# Substitutions in a minibinder against a CdiI immunity protein

The target is a CdiI immunity protein domain-containing protein from *Paenibacillus*.

Target sequence: MEYKKKISLYKLDVEGELNVSPFEYLDTFAIRSELHRSRDQLKQCDLQLIQYCDQQLLNRIEEFYSYIAEIYSFNDSKKPLEEWWWHLDRVVAGELIVELDK

Starting binder sequence: SSPKEALSDELAPKVIEFLEKELDDYIAAGLTLEQAEKVLRKTRIYADILGLPQLAAFDRKVAGIVERLRQ

Co-folded model of the target and the binder:
């Protein structure tokens, strides 16, 4: 239940218009990090839904980067590179390649 | 100051204002434990991610509210 709620919140944010405070997306990405840390405990259907959400984020990556970069310095992120949502500057630049089929 | 430090100094009052408004809206509607815990979680996420030690006083305020509601 908790994981399904987190996935639902992530889905709403990546599918929605950018009409909330950019600070809200820091919570969104923290949720995504929690899902990543718990990935071995998730059902296949949940992993597939997260992959769908990741794809929606990647499809709009420049839009999200520009919006969140107003309040977050991606180039100073100390998060692991495998958590690519904390490194959108590198993803947009093509320096970090995100592979969703794994 | 560096661009990172200048951005952080500009952001602290904006983040505090944003979190205070969310908390005040919850209080006006009847603050629940779940809502107080959400604000505390956001406070800690933003303090960590944005490097905002200036959120320490607000963290203590919300943490106190959470503890009172748990009793």
């Amino acid at each position: 239940m908790e994981y399904k709620k987190k996935i639902s919140l992530y889905k709403l944010d990546v599918e929605g218009e950018l009409n909330v405070s950019p600070f809200e997306y820091l919570d969104t990405f923290a949720i995504r990090s929690e899902l990543h840390r718990s990935r071995d405990q998730l059902k296949q259907c949940d992993l597939q839904l997260i992959q769908y959400c990741d794809q929606q984020l990647l499809n709009r990556i420049e839009e999200f980067y520009s919006y969140i970069a107003e309040i977050y310095s991606f180039n100073d992120s100390k998060k692991p590179l495998e958590e690519w949502w904390w490194h959108l500057d590198r993803v947009v630049a093509g320096e970090l390649i995100v592979e969703l089929d794994k | 100051s560096s661009p990172k430090e200048a951005l952080s100094d500009e952001l602290a009052p904006k983040v505090i204002e944003f979190l205070e408004k969310e908390l005040d809206d919850y209080i006006a509607a009847g603050l629940t434990l779940e809502q107080a815990e959400k604000v505390l979680r956001k406070t800690r996420i933003y303090a960590d991610i944005l490097g905002l030690p200036q959120l320490a006083a607000f963290d203590r305020k919300v943490a106190g509210i959470v503890e009172r509601l748990r009793q």

All structures and binding effects described here are computed predictions, not experimental measurements.

## 1. Leu7→Phe/Lys14→Tyr/Arg41→Phe

The binder variant Leu7→Phe/Lys14→Tyr/Arg41→Phe is predicted to impair binding relative to the starting design, which remains the baseline. In the baseline's first helix, Leu7 grazes target Ser73 and Lys14 lies against target Phe23. In its second helix, Arg41 forms salt bridges with target Asp27 and Glu34. Phenylalanine cannot pair with these carboxylates, a plausible cost, but the variant has no reliable bound structure and the three effects cannot be separated.

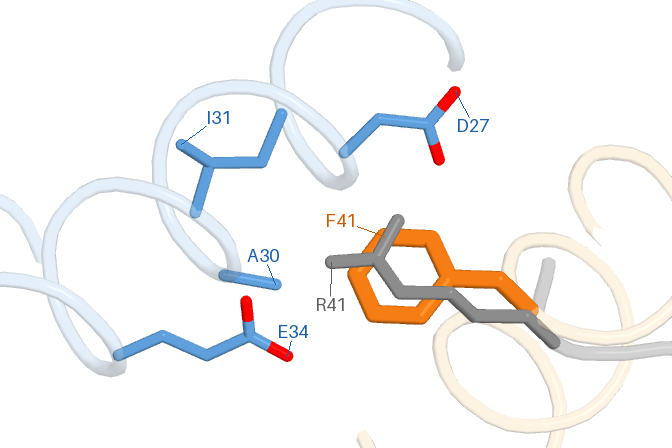
Binder Arg41→Phe, with the old side chain in gray, the new one in orange, and target Asp27, Ala30, Ile31 and Glu34 in blue. Dashes in these pictures mark polar contacts in a single prediction; a bond that most other predictions lack is treated as absent in the text.

## 2. Lys42→Met/Leu50→Ile

Lys42→Met/Leu50→Ile gives a large predicted loss and is not kept. On the baseline's second helix, Lys42 pairs with target Glu24, while Leu50 rests against target Phe23, Leu26 and Tyr72. Methionine removes the charge, and isoleucine moves a branch closer to the backbone. Either could be responsible, since the variant cannot be placed on the target with confidence.

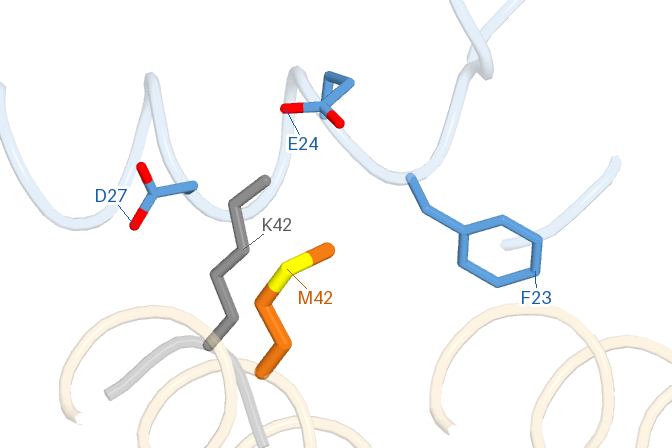
Binder Lys42→Met with target Phe23, Glu24 and Asp27.

## 3. Arg41→His/Lys42→His/Ile49→Leu

With Arg41→His/Lys42→His/Ile49→Leu, predicted affinity decreases sharply, and the baseline stands. Histidine is short and mostly uncharged at neutral pH, so it probably cannot sustain the salt bridges to target Glu24, Asp27 and Glu34. Leucine also reshapes the side chain that meets target Leu26, Tyr72 and Trp86. The new contacts are too uncertain to show which matters more.

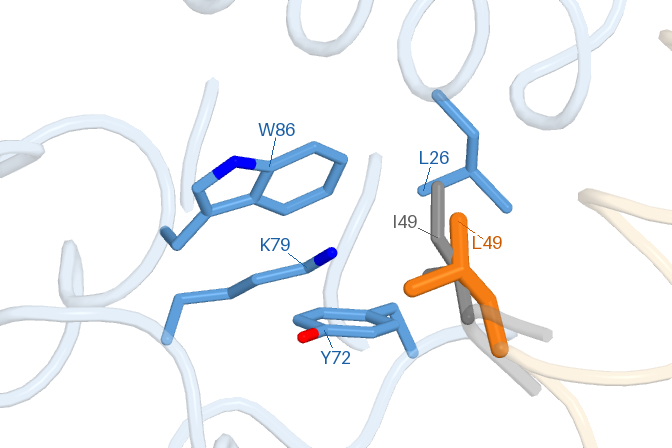
Binder Ile49→Leu with target Leu26, Tyr72, Lys79 and Trp86.

## 4. Leu11→Asp

Leu11→Asp makes the modelled interaction much weaker and is discarded. Leu11, on the binder's first helix, contacts the nonpolar side chains of target Phe23 and Ile71. No dependable complex emerges with aspartate. The likely reason is that it gives up hydrophobic contact and puts a charge where shedding water is costly.

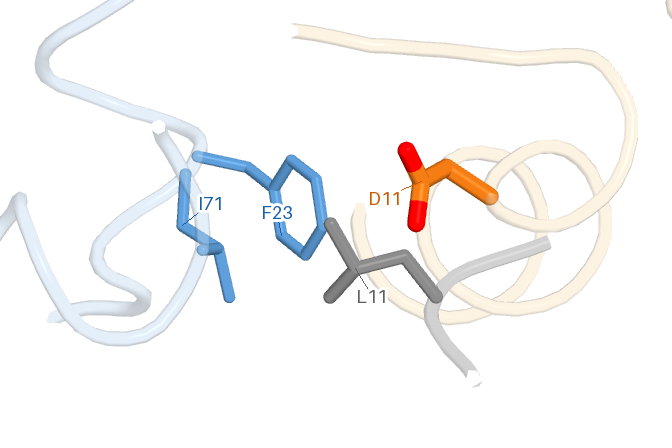
Binder Leu11→Asp with target Phe23 and Ile71.

## 5. Ile49→Arg

Ile49→Arg is predicted to impair binding severely, so the baseline keeps isoleucine. That residue fits against a hydrophobic cluster formed by target Leu26, Tyr72 and Trp86. A long, charged arginine presumably suits neither the space nor its chemistry, although the variant's binding geometry is unresolved.

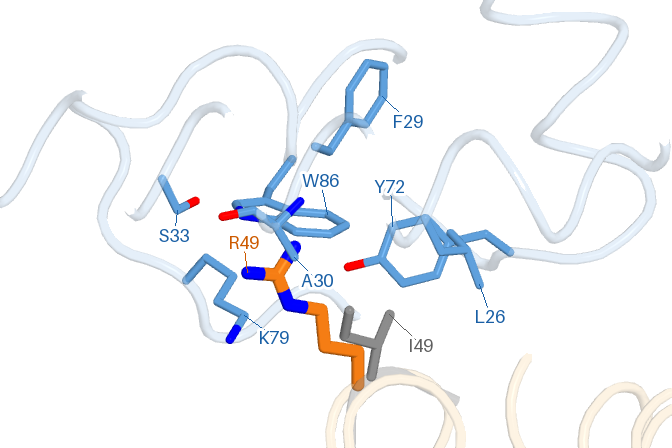
Binder Ile49→Arg, superimposed on the baseline's pose, with target residues including Leu26, Tyr72, Lys79 and Trp86.

## 6. Leu7→Phe/Leu11→Phe

Leu7→Phe/Leu11→Phe produces a large predicted loss and is set aside. In the baseline, Leu7 only brushes target Ser73, whereas Leu11 sits against target Phe23 and Ile71. Both replacements remain hydrophobic, which suggests a problem of size or shape. Without a trustworthy model of the complex, neither ring can be singled out.

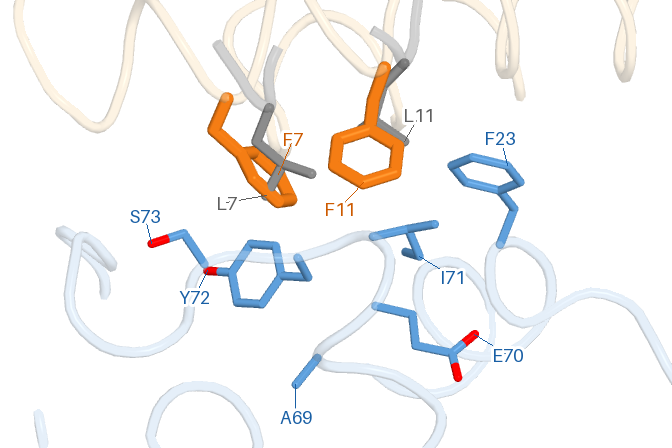
Binder Leu7→Phe/Leu11→Phe with target Phe23 and Ala69 through Ser73.

## 7. Leu7→Arg/Val15→Ala/Ile49→Val

Leu7→Arg/Val15→Ala/Ile49→Val produces a large predicted gain and becomes the baseline. Binder Arg7 replaces a glancing contact with target Ser73 by a hydrogen bond to the backbone of target Glu70. Ala15, on the first helix, still touches target Phe23, and Val49 retains target Leu26, Tyr72 and Trp86. Binder Ile45 also gains contact with target Leu26.

The smaller side chains may let the helices settle more closely while arginine adds a polar anchor, but no one substitution can be credited.

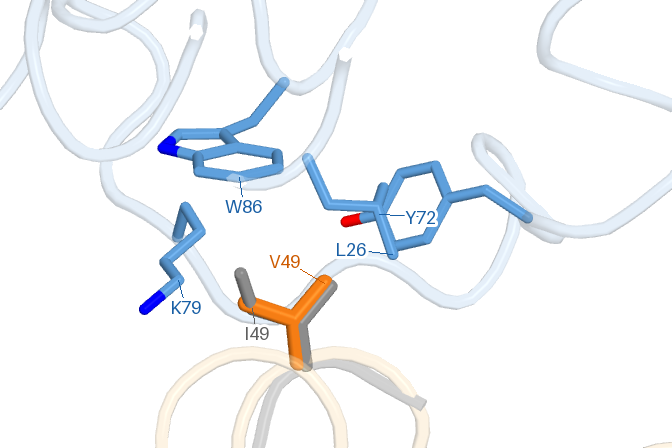
Binder Ile49→Val with target Leu26, Tyr72, Lys79 and Trp86.

## 8. Ser8→Ala/Lys38→Arg

Ser8→Ala/Lys38→Arg is predicted to improve binding, and both substitutions join the baseline. Neither position touches the target consistently before or after the change, so the contacts do not explain the result. Alanine may stabilize the first helix, and arginine on the second may interact more favorably with the target's acidic surface, but both ideas are conjecture.

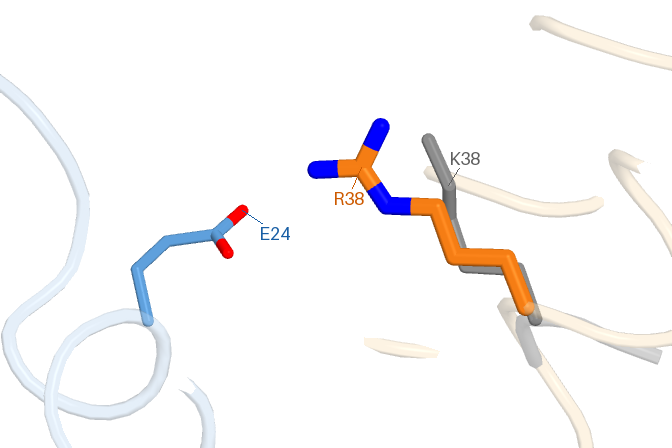
Binder Lys38→Arg with target Glu24.

## 9. Lys14→Met

Lys14→Met leaves predicted affinity essentially unchanged, and the baseline retains lysine. Both side chains lie against target Phe23. This contact seems to depend on the nonpolar stem of lysine, which methionine can mimic, more than on its terminal charge.

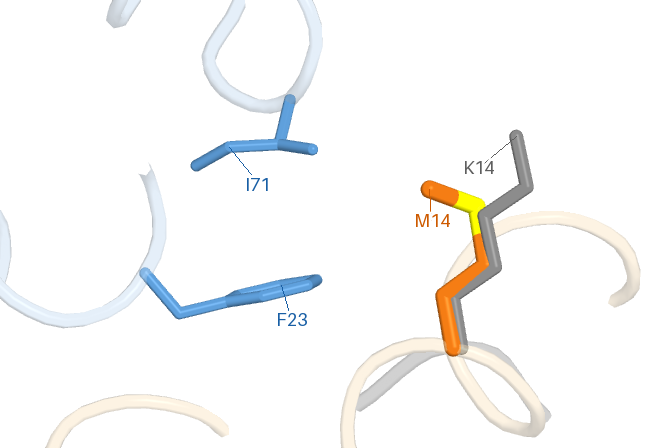
Binder Lys14→Met with target Phe23 and Ile71.

## 10. Leu11→Tyr/Arg38→Ile/Leu50→Val

With Leu11→Tyr/Arg38→Ile/Leu50→Val, the modelled interaction gets far weaker, and the variant is dropped. In the current baseline, Leu11 contacts target Ile71, Arg38 has no steady partner, and Leu50 meets target Phe23, Leu26, Ile71 and Tyr72. Tyrosine may crowd this hydrophobic patch while valine falls short of it, though there is no reliable structure to confirm either effect.

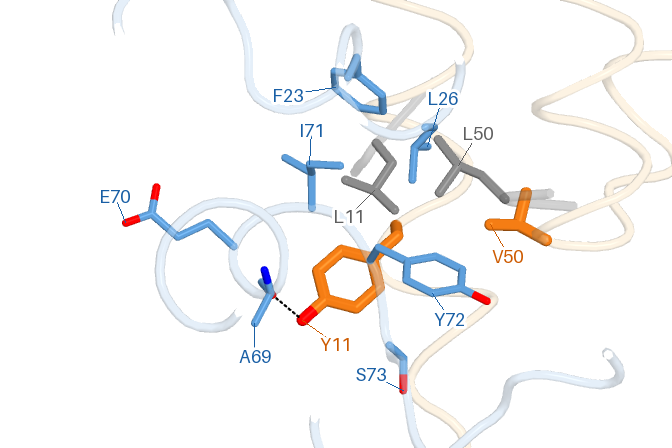
Binder Leu11→Tyr/Leu50→Val with target residues including Phe23, Leu26, Ile71 and Tyr72.

## 11. Ala15→Tyr

Ala15→Tyr causes a steep decrease in predicted affinity, so alanine stays. Its methyl group already reaches target Phe23, implying little room for a phenol ring, and the variant finds no well-defined placement. Valine makes the same contact in the starting design, so the position appears to accept small nonpolar residues.

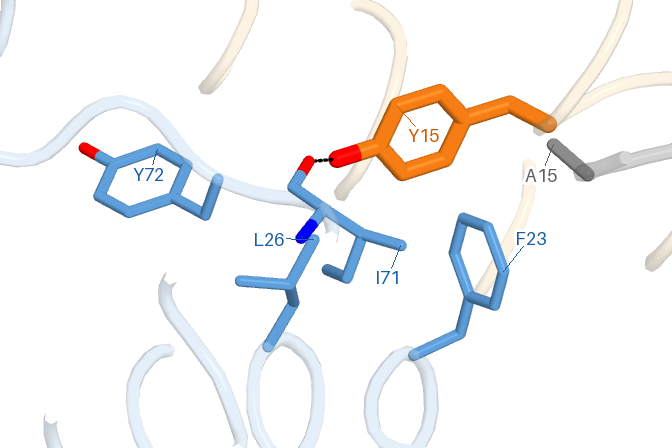
Binder Ala15→Tyr with target Phe23, Leu26, Ile71 and Tyr72.

## 12. Ala15→Trp/Lys42→Asn/Ile45→Val

Ala15→Trp/Lys42→Asn/Ile45→Val is predicted to impair binding greatly and is not adopted. Its contacts cannot be assigned, but each substitution has a plausible cost. Tryptophan, like tyrosine, adds bulk beside target Phe23. Asparagine cannot form the salt bridge to target Glu24, and valine shortens a second-helix side chain that touches target Leu26, Asp27 and Ala30.

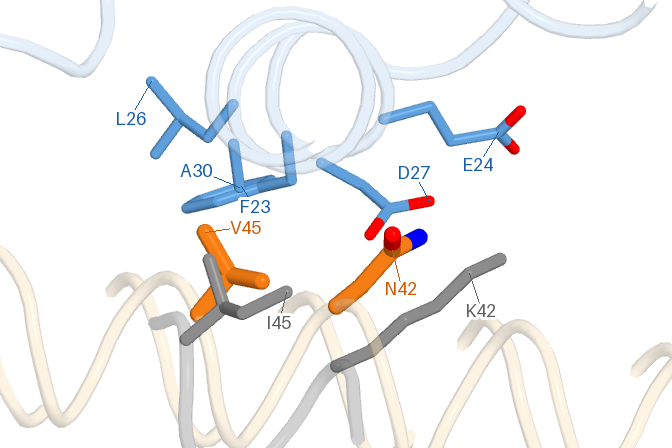
Binder Lys42→Asn/Ile45→Val with target Phe23, Glu24, Leu26, Asp27 and Ala30.

## 13. Arg41→Ala/Tyr46→Trp/Leu50→Ala

Arg41→Ala/Tyr46→Trp/Leu50→Ala brings a large predicted loss, leaving the baseline in place. Binder Ala41 loses the salt bridges to target Asp27 and Glu34, and Ala50 only skims the patch that leucine covers.

On the second helix, Tyr46 contacts target Phe23 and Leu26 and hydrogen-bonds to the Phe23 backbone. Tryptophan keeps both Phe23 interactions, trades target Leu26 for Glu24, and adds a hydrogen bond to target Asp27. Elsewhere, target Phe23 gains binder Leu52 but loses binder Lys14 and Phe18, and binder Ile45 parts from target Asp27. The added contacts apparently cannot offset those removed.

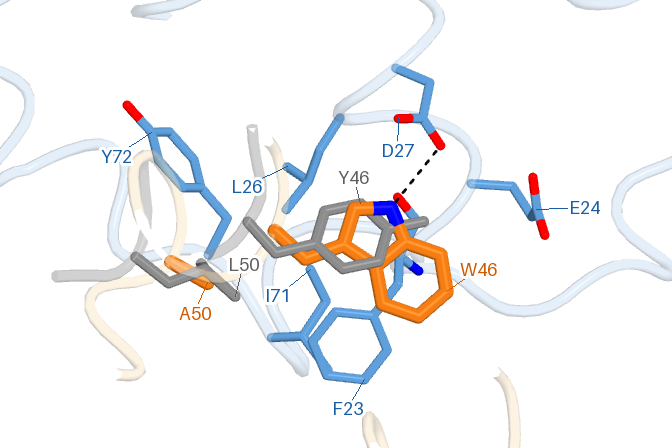
Binder Tyr46→Trp/Leu50→Ala with target Phe23, Glu24, Leu26, Asp27, Ile71 and Tyr72.

## 14. Phe18→Leu/Arg41→Pro

For Phe18→Leu/Arg41→Pro, the modelled interaction is much weaker, and neither substitution is kept. Phe18, on the baseline's first helix, spans target Ser21, Phe23 and Glu24, which leucine may cover less well. Proline removes the charge that pairs with target Asp27 and Glu34 and may also distort the second helix. How this variant would sit on the target is unclear.

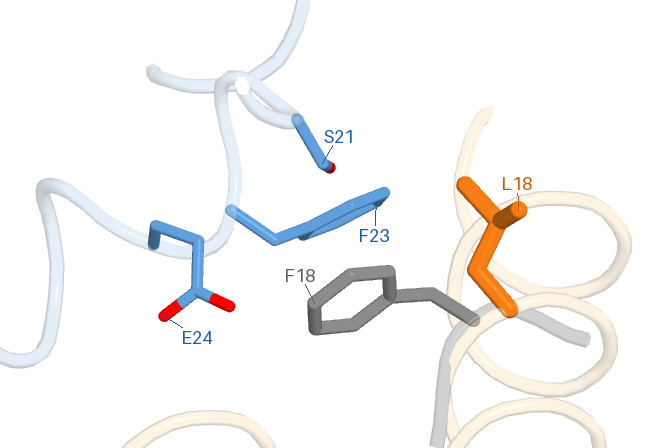
Binder Phe18→Leu, superimposed on the baseline's pose, with target Ser21, Phe23 and Glu24.

## 15. Tyr46→Phe

Tyr46→Phe has no appreciable effect on predicted binding, and the baseline is unchanged. The ring still contacts target Phe23 and Leu26, but the hydrogen bond to the Phe23 backbone disappears with the hydroxyl. That bond seems to contribute little, perhaps because it only replaces bonds to water.

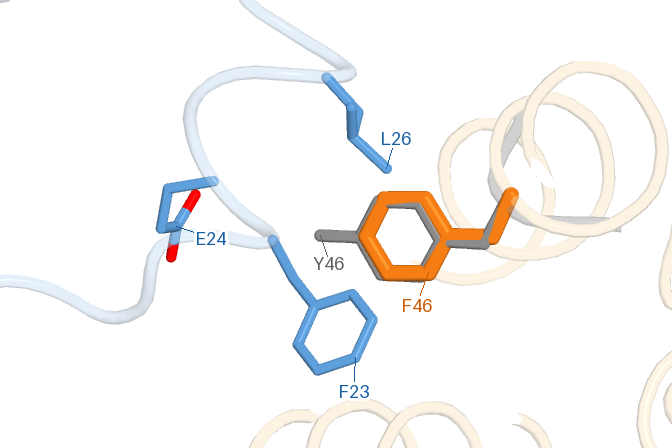
Binder Tyr46→Phe with target Phe23, Glu24 and Leu26.

## 16. Tyr46→Ile

With Tyr46→Ile, predicted affinity increases, and the variant becomes the baseline. Isoleucine keeps contact with target Phe23 but gives up the backbone hydrogen bond and the contact with target Leu26. A salt bridge between binder Asp48 and target Lys79 is also lost. These changes do not account for the gain, although a compact aliphatic side chain may fit more comfortably beside target Phe23.

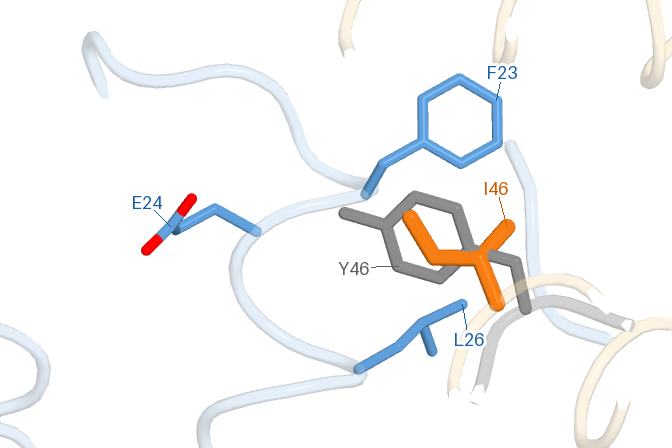
Binder Tyr46→Ile with target Phe23, Glu24 and Leu26.

## What the predictions favor

Variant 16 is the best design overall, with a large predicted gain over the start and a confidently modelled interface. It carries Leu7→Arg/Ser8→Ala/Val15→Ala/Lys38→Arg/Tyr46→Ile/Ile49→Val.

Final binder sequence: SSPKEARADELAPKAIEFLEKELDDYIAAGLTLEQAERVLRKTRIIADVLGLPQLAAFDRKVAGIVERLRQ

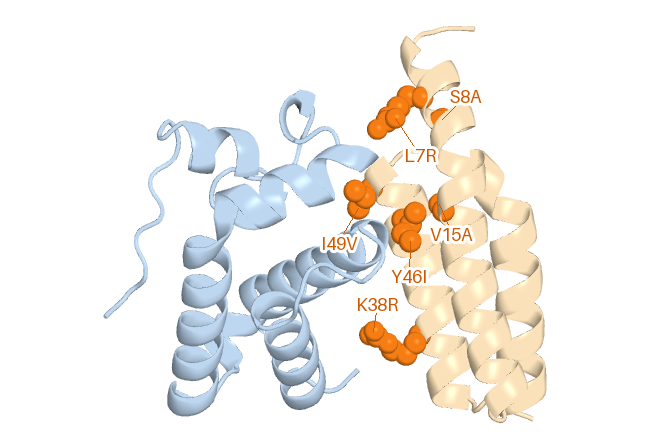
The final complex, with the target in pale blue, the binder in pale orange, and side chains that differ from the start as orange spheres.

The predictions favor a closely fitted nonpolar face over target Phe23, Leu26, Ile71, Tyr72 and Trp86. On the binder, this means leucine at 11 and 50, a small residue at 15, phenylalanine at 18, and compact aliphatic residues at 45, 46 and 49. Position 14 accepts lysine or methionine, and position 46 needs neither a ring nor a hydrogen bond.

Beside this face, the predictions favor positive charge opposite target Glu24, Asp27 and Glu34. Binder Arg41 and Lys42 supply it, joined in the final model by Arg38, which pairs with target Asp27. Binder Arg7 bonds to the backbone of target Glu70, and binder Glu34, which is never varied, pairs with target Lys5.

The clearest things to avoid in the binder are aspartate at 11, arginine at 49 and a bulky ring at 15, each of which causes a large predicted loss alone. Combined substitutions argue less directly against rings at 11, shortening the side chains at 18, 45 or 50, and removing the positive charges at 41 and 42.